Side-chain requirements for binding a Ferroplasma PUA domain-containing protein

The site on this PUA domain-containing protein from Ferroplasma posed a mixed chemical problem. Leucines, methionines and tyrosines lay among lysines, asparagines and a glutamate, so a binder had to cover nonpolar surface without stripping polar groups of water and leaving them unpaired.

Target sequence: MSRHILSKKDYRAFMEKLEKFNIDGTSMANIEVETNKKNEVYYFSGKPIFYNGIPTLYLINYLKVKTYNVTVDNGAVPHIMNGSNLFAPGIIEMDMNIKKGDMVFIKNSEGLYIAIGKANEDSDVIMANKKGEAVEILHYLNDRIMKEF

Starting sequence of the 72-residue minibinder: KKLKEKEKKKNEKMILKFAAEIDKDIGQALVNEGFTEEEMKKRVEEHISDMSPKRKERFIKLFKEFLKEKNQ

Structure prediction before any mutation:
Amino acid sequence: MSRHILSKKDYRAFMEKLEKFNIDGTSMANIEVETNKKNEVYYFSGKPIFYNGIPTLYLINYLKVKTYNVTVDNGAVPHIMNGSNLFAPGIIEMDMNIKKGDMVFIKNSEGLYIAIGKANEDSDVIMANKKGEAVEILHYLNDRIMKEF
Amino acid sequence: KKLKEKEKKKNEKMILKFAAEIDKDIGQALVNEGFTEEEMKKRVEEHISDMSPKRKERFIKLFKEFLKEKNQ
Repeated sequence: MSRHILSKKDYRAFMEKLEKFNIDGTSMANIEVETNKKNEVYYFSGKPIFYNGIPTLYLINYLKVKTYNVTVDNGAVPHIMNGSNLFAPGIIEMDMNIKKGDMVFIKNSEGLYIAIGKANEDSDVIMANKKGEAVEILHYLNDRIMKEF
Repeated sequence: KKLKEKEKKKNEKMILKFAAEIDKDIGQALVNEGFTEEEMKKRVEEHISDMSPKRKERFIKLFKEFLKEKNQ
């Protein structure tokens, strides 16, 4: 199976896929795709950025996506890395434009993105109540997706 | 409680390893993707802007090494 650079048409289609995750990928020009019977993987600079419909942590850390961010305290990180959803008390700050259902990018206090998730409530409700499961985790450091690379 | 502490140390090591791998990969991408010097400086500044001093120092050293290798 060989990789090939996206055509202009397929590049635009891929950017639309990223927009569904609130990601602006237009700063990446040379994107490759590799498809086999089991996997469809997009690459930038030789590293996977999109794996079977899910953005990778490499992509999020490369782009430093400036919106839809959630910063967690270091005490929450081990729970996320064990596959637990993110509970509101573990959140130090989150962008105020986040709405229920939005894709969000979760970083530790040192600026390292360690997970991608989906907000269960609007950010103002989460931060006011500081209770319950705030974010459903979709992809996290050391999960099954990470082990494919 | 003891299990929580051992798990915490294991996770801290994994986070540090991941950060190092990410910084290596991003440093290589910034050198190899054909950016102008000005765009490269802009992207480096963005990448390091929220890093701890230790991680920032490590990344800058690594990035300079990649630049030297590219120019040879």

All structures and outcomes described here came from a structural model, and are plausible predictions that no experiment has checked. Each variant was made from, and compared with, the working design, meaning the best design up to that point. All swaps were in the binder.

1. F18L, in the first helix, was expected to reduce affinity greatly. The phenylalanine had rested against target L57, L112, L141 and M146, and with leucine the binder could not be placed reliably. A smaller, branched side chain probably covered this hydrophobic patch less well than the flat ring.

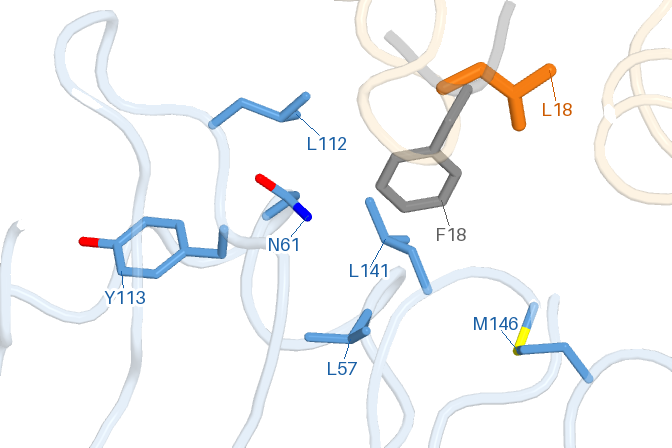
F18L near target L57, L112, L141 and M146, with the old side chain in gray, the new one in orange and target residues in blue. Throughout, dashed lines are the polar contacts of just the one model drawn; the text counts only contacts that most of the models share.

2. With I22N, one turn further along, predicted binding was sharply reduced. Isoleucine had lain against target Y58 and N61, and the variant had no dependable binding mode. A polar amide was presumably a poor substitute for that nonpolar contact.

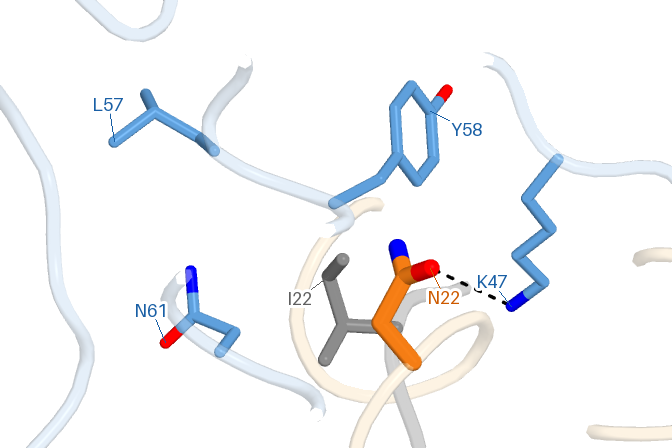
I22N beside target K47, L57, Y58 and N61.

3. Combining I15V and E33D in the first helix made the design much less likely to bind, by the model. Binder I15 had contacted target V77 and M81, while E33 had met target F44 and hydrogen-bonded to S45. Each swap removed just one carbon, yet no convincing complex remained. Either shortening could have been responsible.

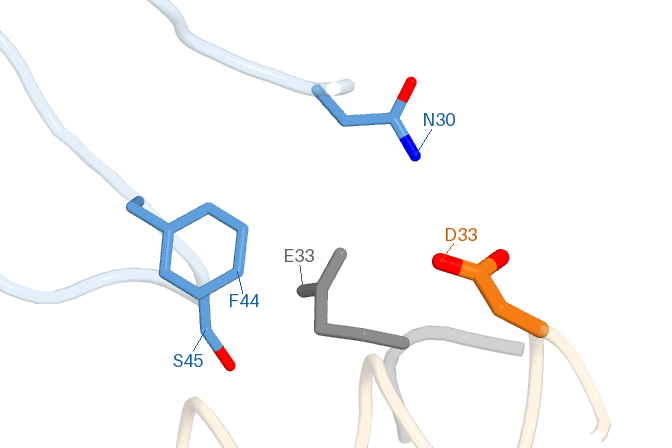
E33D superimposed on the earlier pose, near target N30, F44 and S45.

4. D25R, H47I and D50N together greatly reduced predicted binding, leaving the binder's position uncertain. Its D25, in the first helix, and D50, in a loop, had formed salt bridges with target K47 and K64 respectively, whereas H47 in the second helix had only grazed the target. Reversing one charge and neutralizing the other plausibly suited those lysines badly, although no swap was isolated.

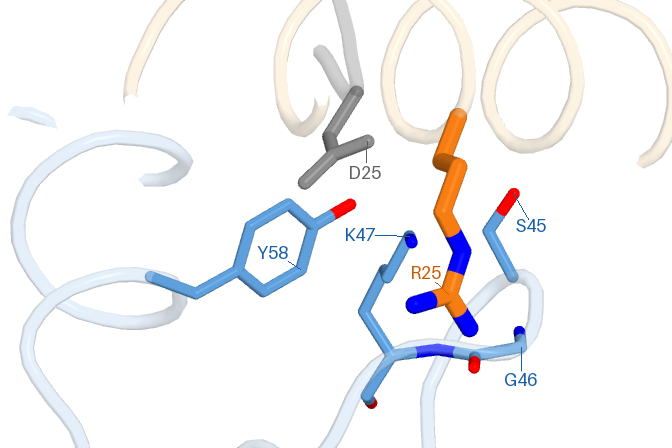
D25R overlaid on the earlier pose, with target S45, K47 and Y58.

5. The charge reversals E33K and R55D were expected to lower affinity substantially. Binder residue 33 gave up target F44 and S45, and residue 55, in the third helix, lost its faint contact with the target loop spanning E110 to L112. The binder shifted: its E21 gained bonds to target K47 and Y58, but its I15, D25 and I26 lost packing. The effects of the two swaps could not be separated.

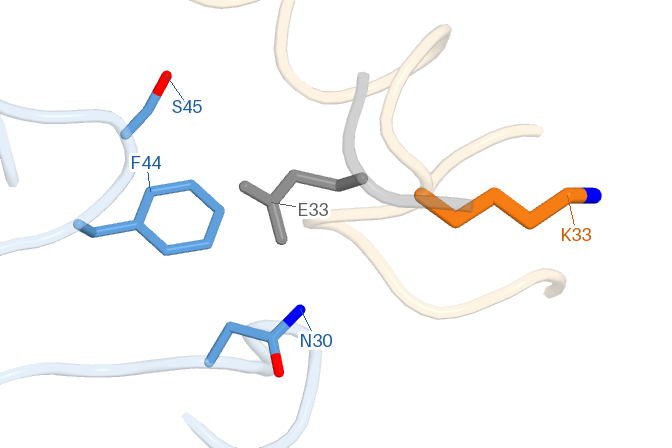
E33K alongside target N30, F44 and S45.

6. For N11F, F18R and D50L, predicted binding fell steeply, and no reliable arrangement emerged. Binder N11 had touched target P78 and M81 from the first helix, and D50 had paired with target K64. Putting a charged arginine where F18 had met hydrophobic residues was a likely liability, though the other swaps may have contributed.

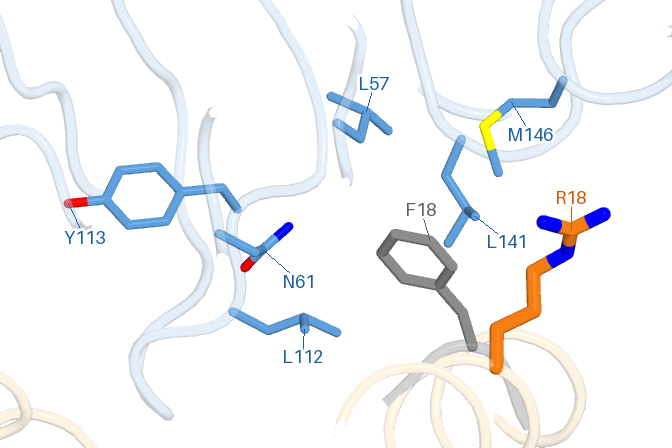
F18R placed on the earlier pose, among target L57, L112, L141 and M146.

7. F18W alone left the design far less likely to bind in the model, with no well-defined placement. Tryptophan kept an aromatic face but may have been too bulky for the patch around target L57 and L141. Taken with the leucine result, this suggested a requirement for shape as well as hydrophobicity.

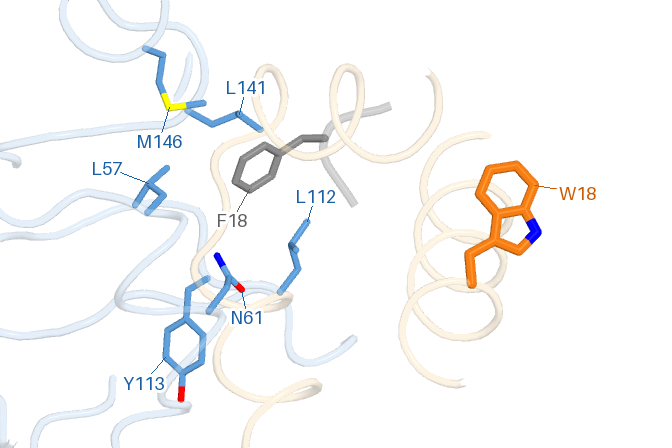
F18W superimposed on the earlier pose, with target L57, L112, L141 and M146.

8. R43A, in the second helix, together with R55M strongly reduced predicted binding. Alanine dropped marginal contacts with target S27 and Y62, while methionine settled against target E110. Elsewhere, binder I15 changed partners, F18 left target L112, and D25 stopped packing against target K47. These distant changes may have mattered more than the local ones.

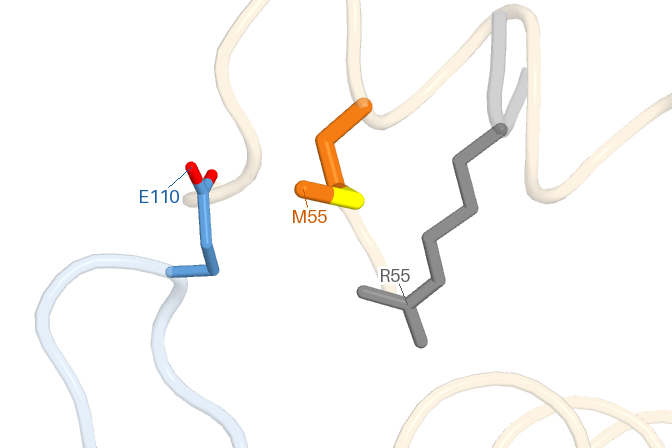
R55M beside target E110, with the old binder laid onto the new pose.

9. N11Y was expected to enhance affinity, and this variant became the working design. Tyrosine retained the contacts with target P78 and M81 and also reached N82, adding packing and a hydrogen bond. Binder L3 came to rest on target P78, H79 and N82, although binder D25 and I26 lost some packing. A broad ring with a polar tip appeared to suit this partly polar target helix.

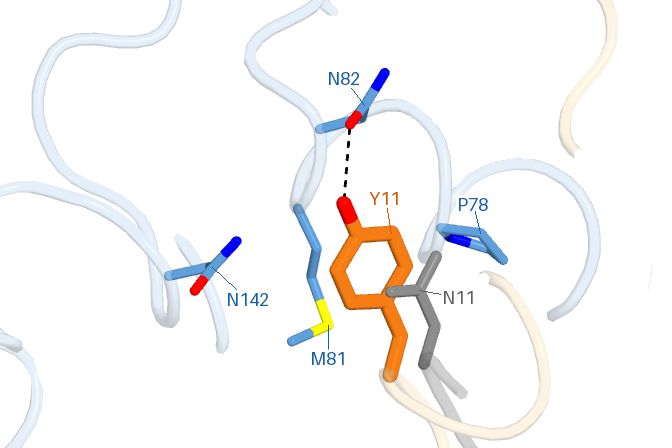
N11Y with target P78, M81, N82 and N142.

10. After D50E, predicted binding was much reduced. The loop aspartate had formed a salt bridge with target K64, and although glutamate preserved the charge, the complex could no longer be modelled with confidence. The extra methylene may have disturbed the loop's geometry, but the contacts did not explain so large a loss.

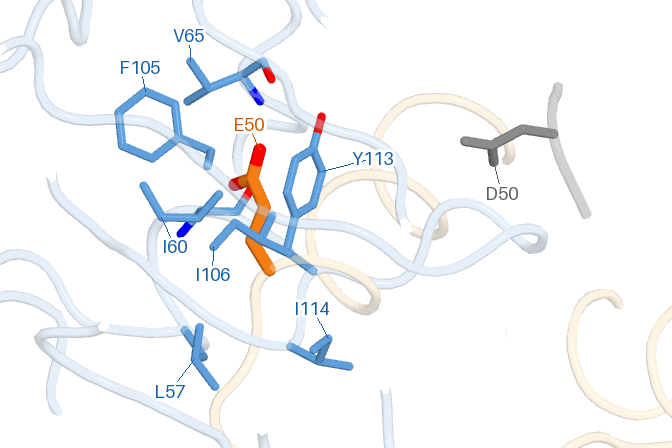
D50E overlaid on the earlier pose, with target I60, V65, F105 and Y113 among the residues drawn.

11. L3E with R43Y made binding far less likely, by the model, which found no trustworthy orientation. Binder L3, near the amino terminus, had covered target P78, H79 and N82, whereas R43 had merely brushed target S27. Exchanging the leucine for a charged group seemed the likelier cause, but it was not tested alone.

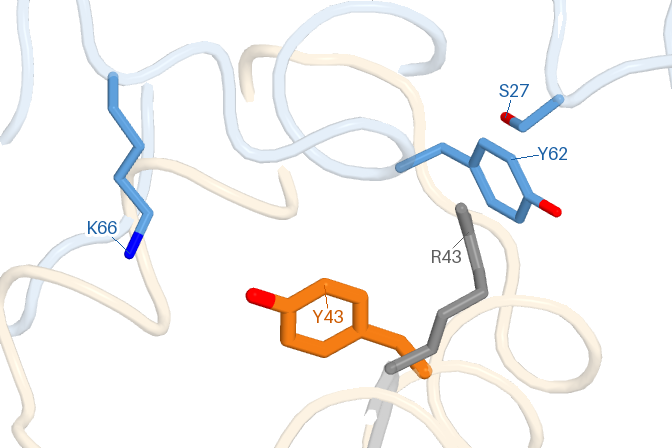
R43Y placed on the earlier pose, near target S27, Y62 and K66.

12. M14P, E33K and H47N were together expected to reduce affinity severely. Binder M14 had fitted against target M81 and N142, which proline scarcely reached, and the other swaps removed only slight contacts. The salt bridge from binder D50 to target K64 also disappeared. Proline lacks a backbone amide hydrogen and may have distorted the first helix.

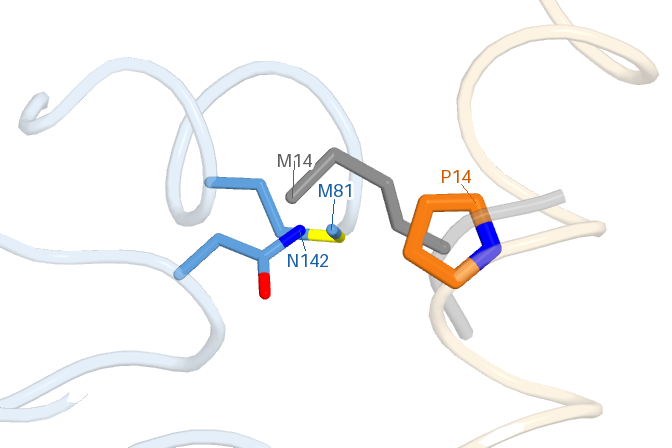
M14P next to target M81 and N142.

13. With K8V, Y11K and E21F, all in the first helix, predicted binding dropped heavily and the binding mode became uncertain. Binder K8 had leaned on target P78, Y11 had hydrogen-bonded to target N82, and E21 had bonded to target K47 and Y58. Losing both the tyrosine ring and the carboxylate probably undermined separate parts of the interface.

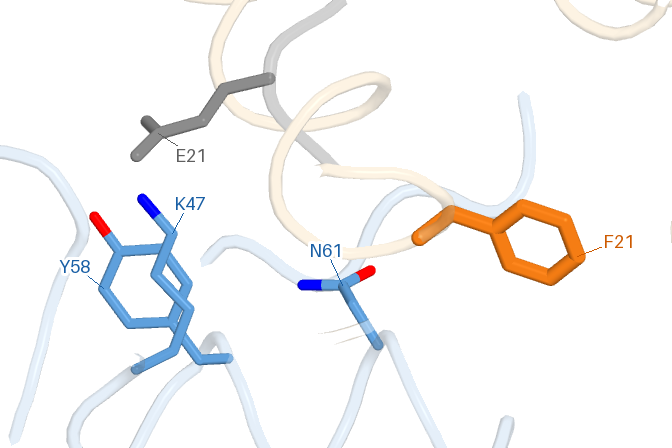
E21F superimposed on the earlier pose, beside target K47, Y58 and N61.

14. A19Q and I26N improved predicted binding, and both first-helix swaps were carried forward. Glutamine kept alanine's contact with target L112. Asparagine stayed against target Y62 and added a hydrogen bond to the backbone of target N61, a possible source of the gain, though the pair was not separated. Binder D25 replaced E21 as the hydrogen-bond partner of target Y58, and binder R55 moved against target E110.

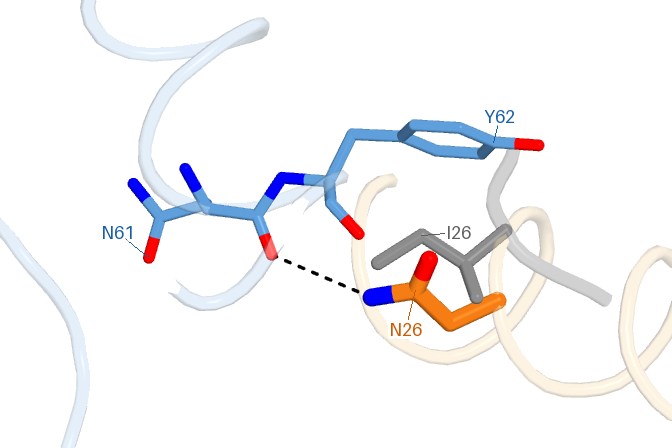
I26N with target N61 and Y62.

15. M14K left predicted binding essentially unchanged and was not adopted. Methionine's packing against target M81 and N142 gave way to a hydrogen bond from lysine to N142. The polar interaction apparently made up for the lost nonpolar contact.

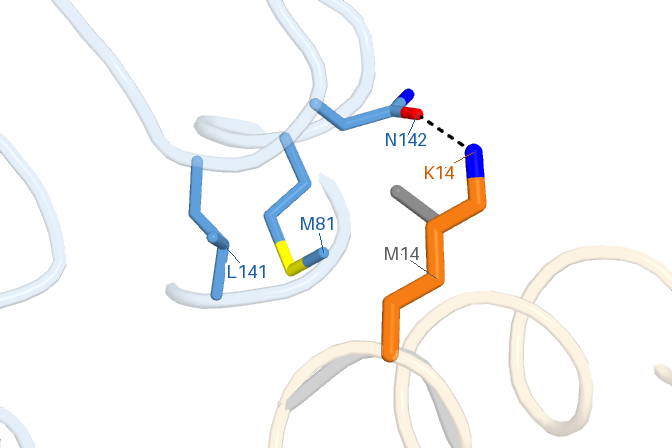
M14K near target M81, L141 and N142.

16. N26E, R43Y and M51Y made the design more likely to bind, by the model, and all three entered the working design. Binder E26 traded the contacts with target N61 and Y62 for a salt bridge to target K64, to which binder Y43 also hydrogen-bonded. Y51, in a loop, only skimmed the target. Binder E21 regained target Y58 as I22 and D25 released it, and the backbone of binder H47 bonded to target K66. Better pairing of these lysines may have explained the gain, which belonged to the combination.

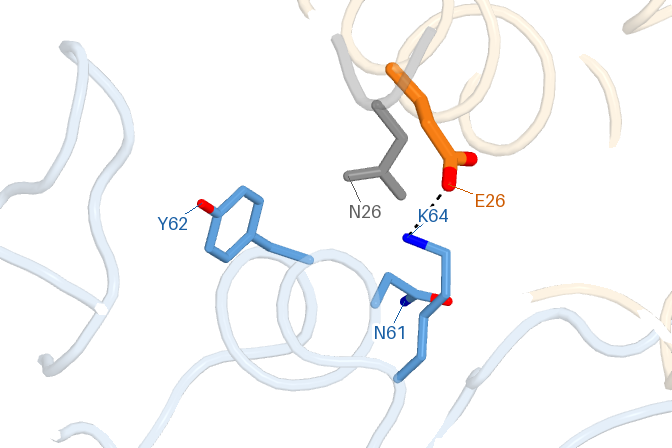
N26E beside target N61, Y62 and K64.

17. I22N paired with I48Y was expected to reduce affinity. Asparagine kept only a glancing contact with target N61, while loop residue 48 lay against target K64 as before. Binder Y51 took over the hydrogen bond to that lysine from Y43, and binder E21 lost target Y58. The earlier result for I22N alone pointed to the asparagine, without clearing I48Y.

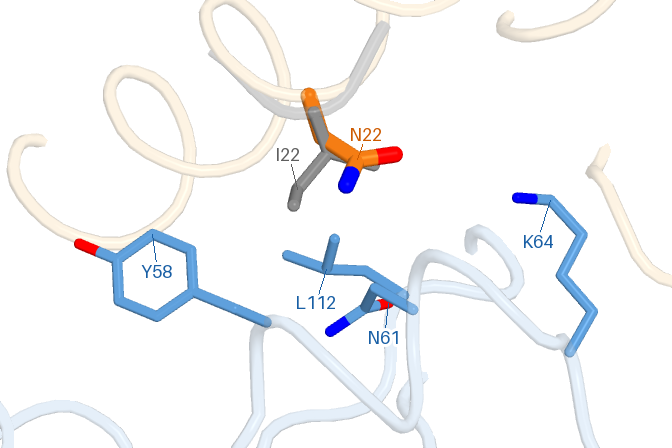
I22N among target Y58, N61, K64 and L112.

18. With I22M, predicted binding was about the same, so the working design kept isoleucine. Methionine maintained contact with target N61 and extended to Y58, but binder E21 lost its hydrogen bond to that tyrosine. The position seemed to tolerate another nonpolar side chain of similar size.

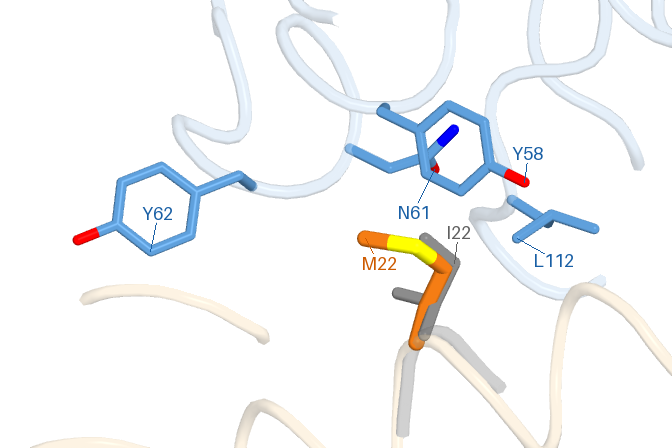
I22M with target Y58, N61, Y62 and L112.

The best design overall was variant 16, which differed from the start by N11Y, A19Q, I26E, R43Y and M51Y. Its predicted binding was far better than that of the starting design, and its interface was modelled with confidence.

Final sequence: KKLKEKEKKKYEKMILKFQAEIDKDEGQALVNEGFTEEEMKKYVEEHISDYSPKRKERFIKLFKEFLKEKNQ

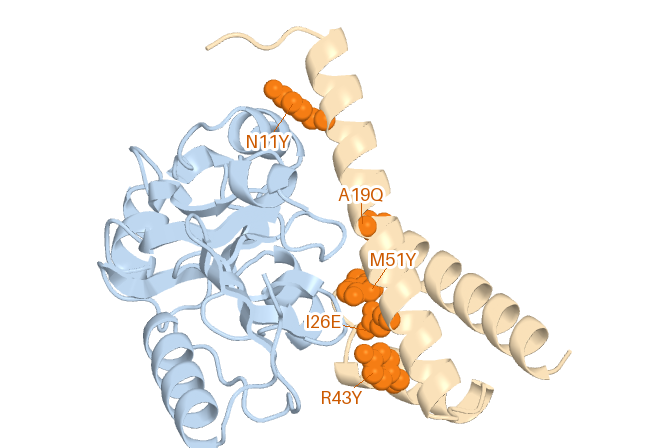
The whole final complex, with the target in pale blue, the binder in pale orange and the side chains that differ from the start as orange spheres.

The predictions favored a long first helix presenting a largely nonpolar face. At its center, phenylalanine at binder position 18 covered target L57, Y58, L112, L141 and M146. Tyrosine was preferred to asparagine at 11, facing target P78, M81 and N82, with binder L3 and I15 supplying nearby packing. Binder position 22 accepted isoleucine or methionine, and position 14 methionine or lysine.

Around this face, the predictions favored polar partners for the target's lysines. In the final model, binder E21 and D25 paired with target K47, binder E26 and Y43 with target K64, and binder D50 with target K66 and K107. Binder S52 and R55 held the target loop at E110 through hydrogen bonds.

The clearest swaps to avoid, by the model, were leucine or tryptophan at binder position 18, asparagine at 22 and glutamate at 50. Proline within the first helix, charges at 3, 11 or 18, loss of the acids facing target lysines, and replacement of E33 or R55 also appeared unfavorable, although each was seen only alongside other swaps.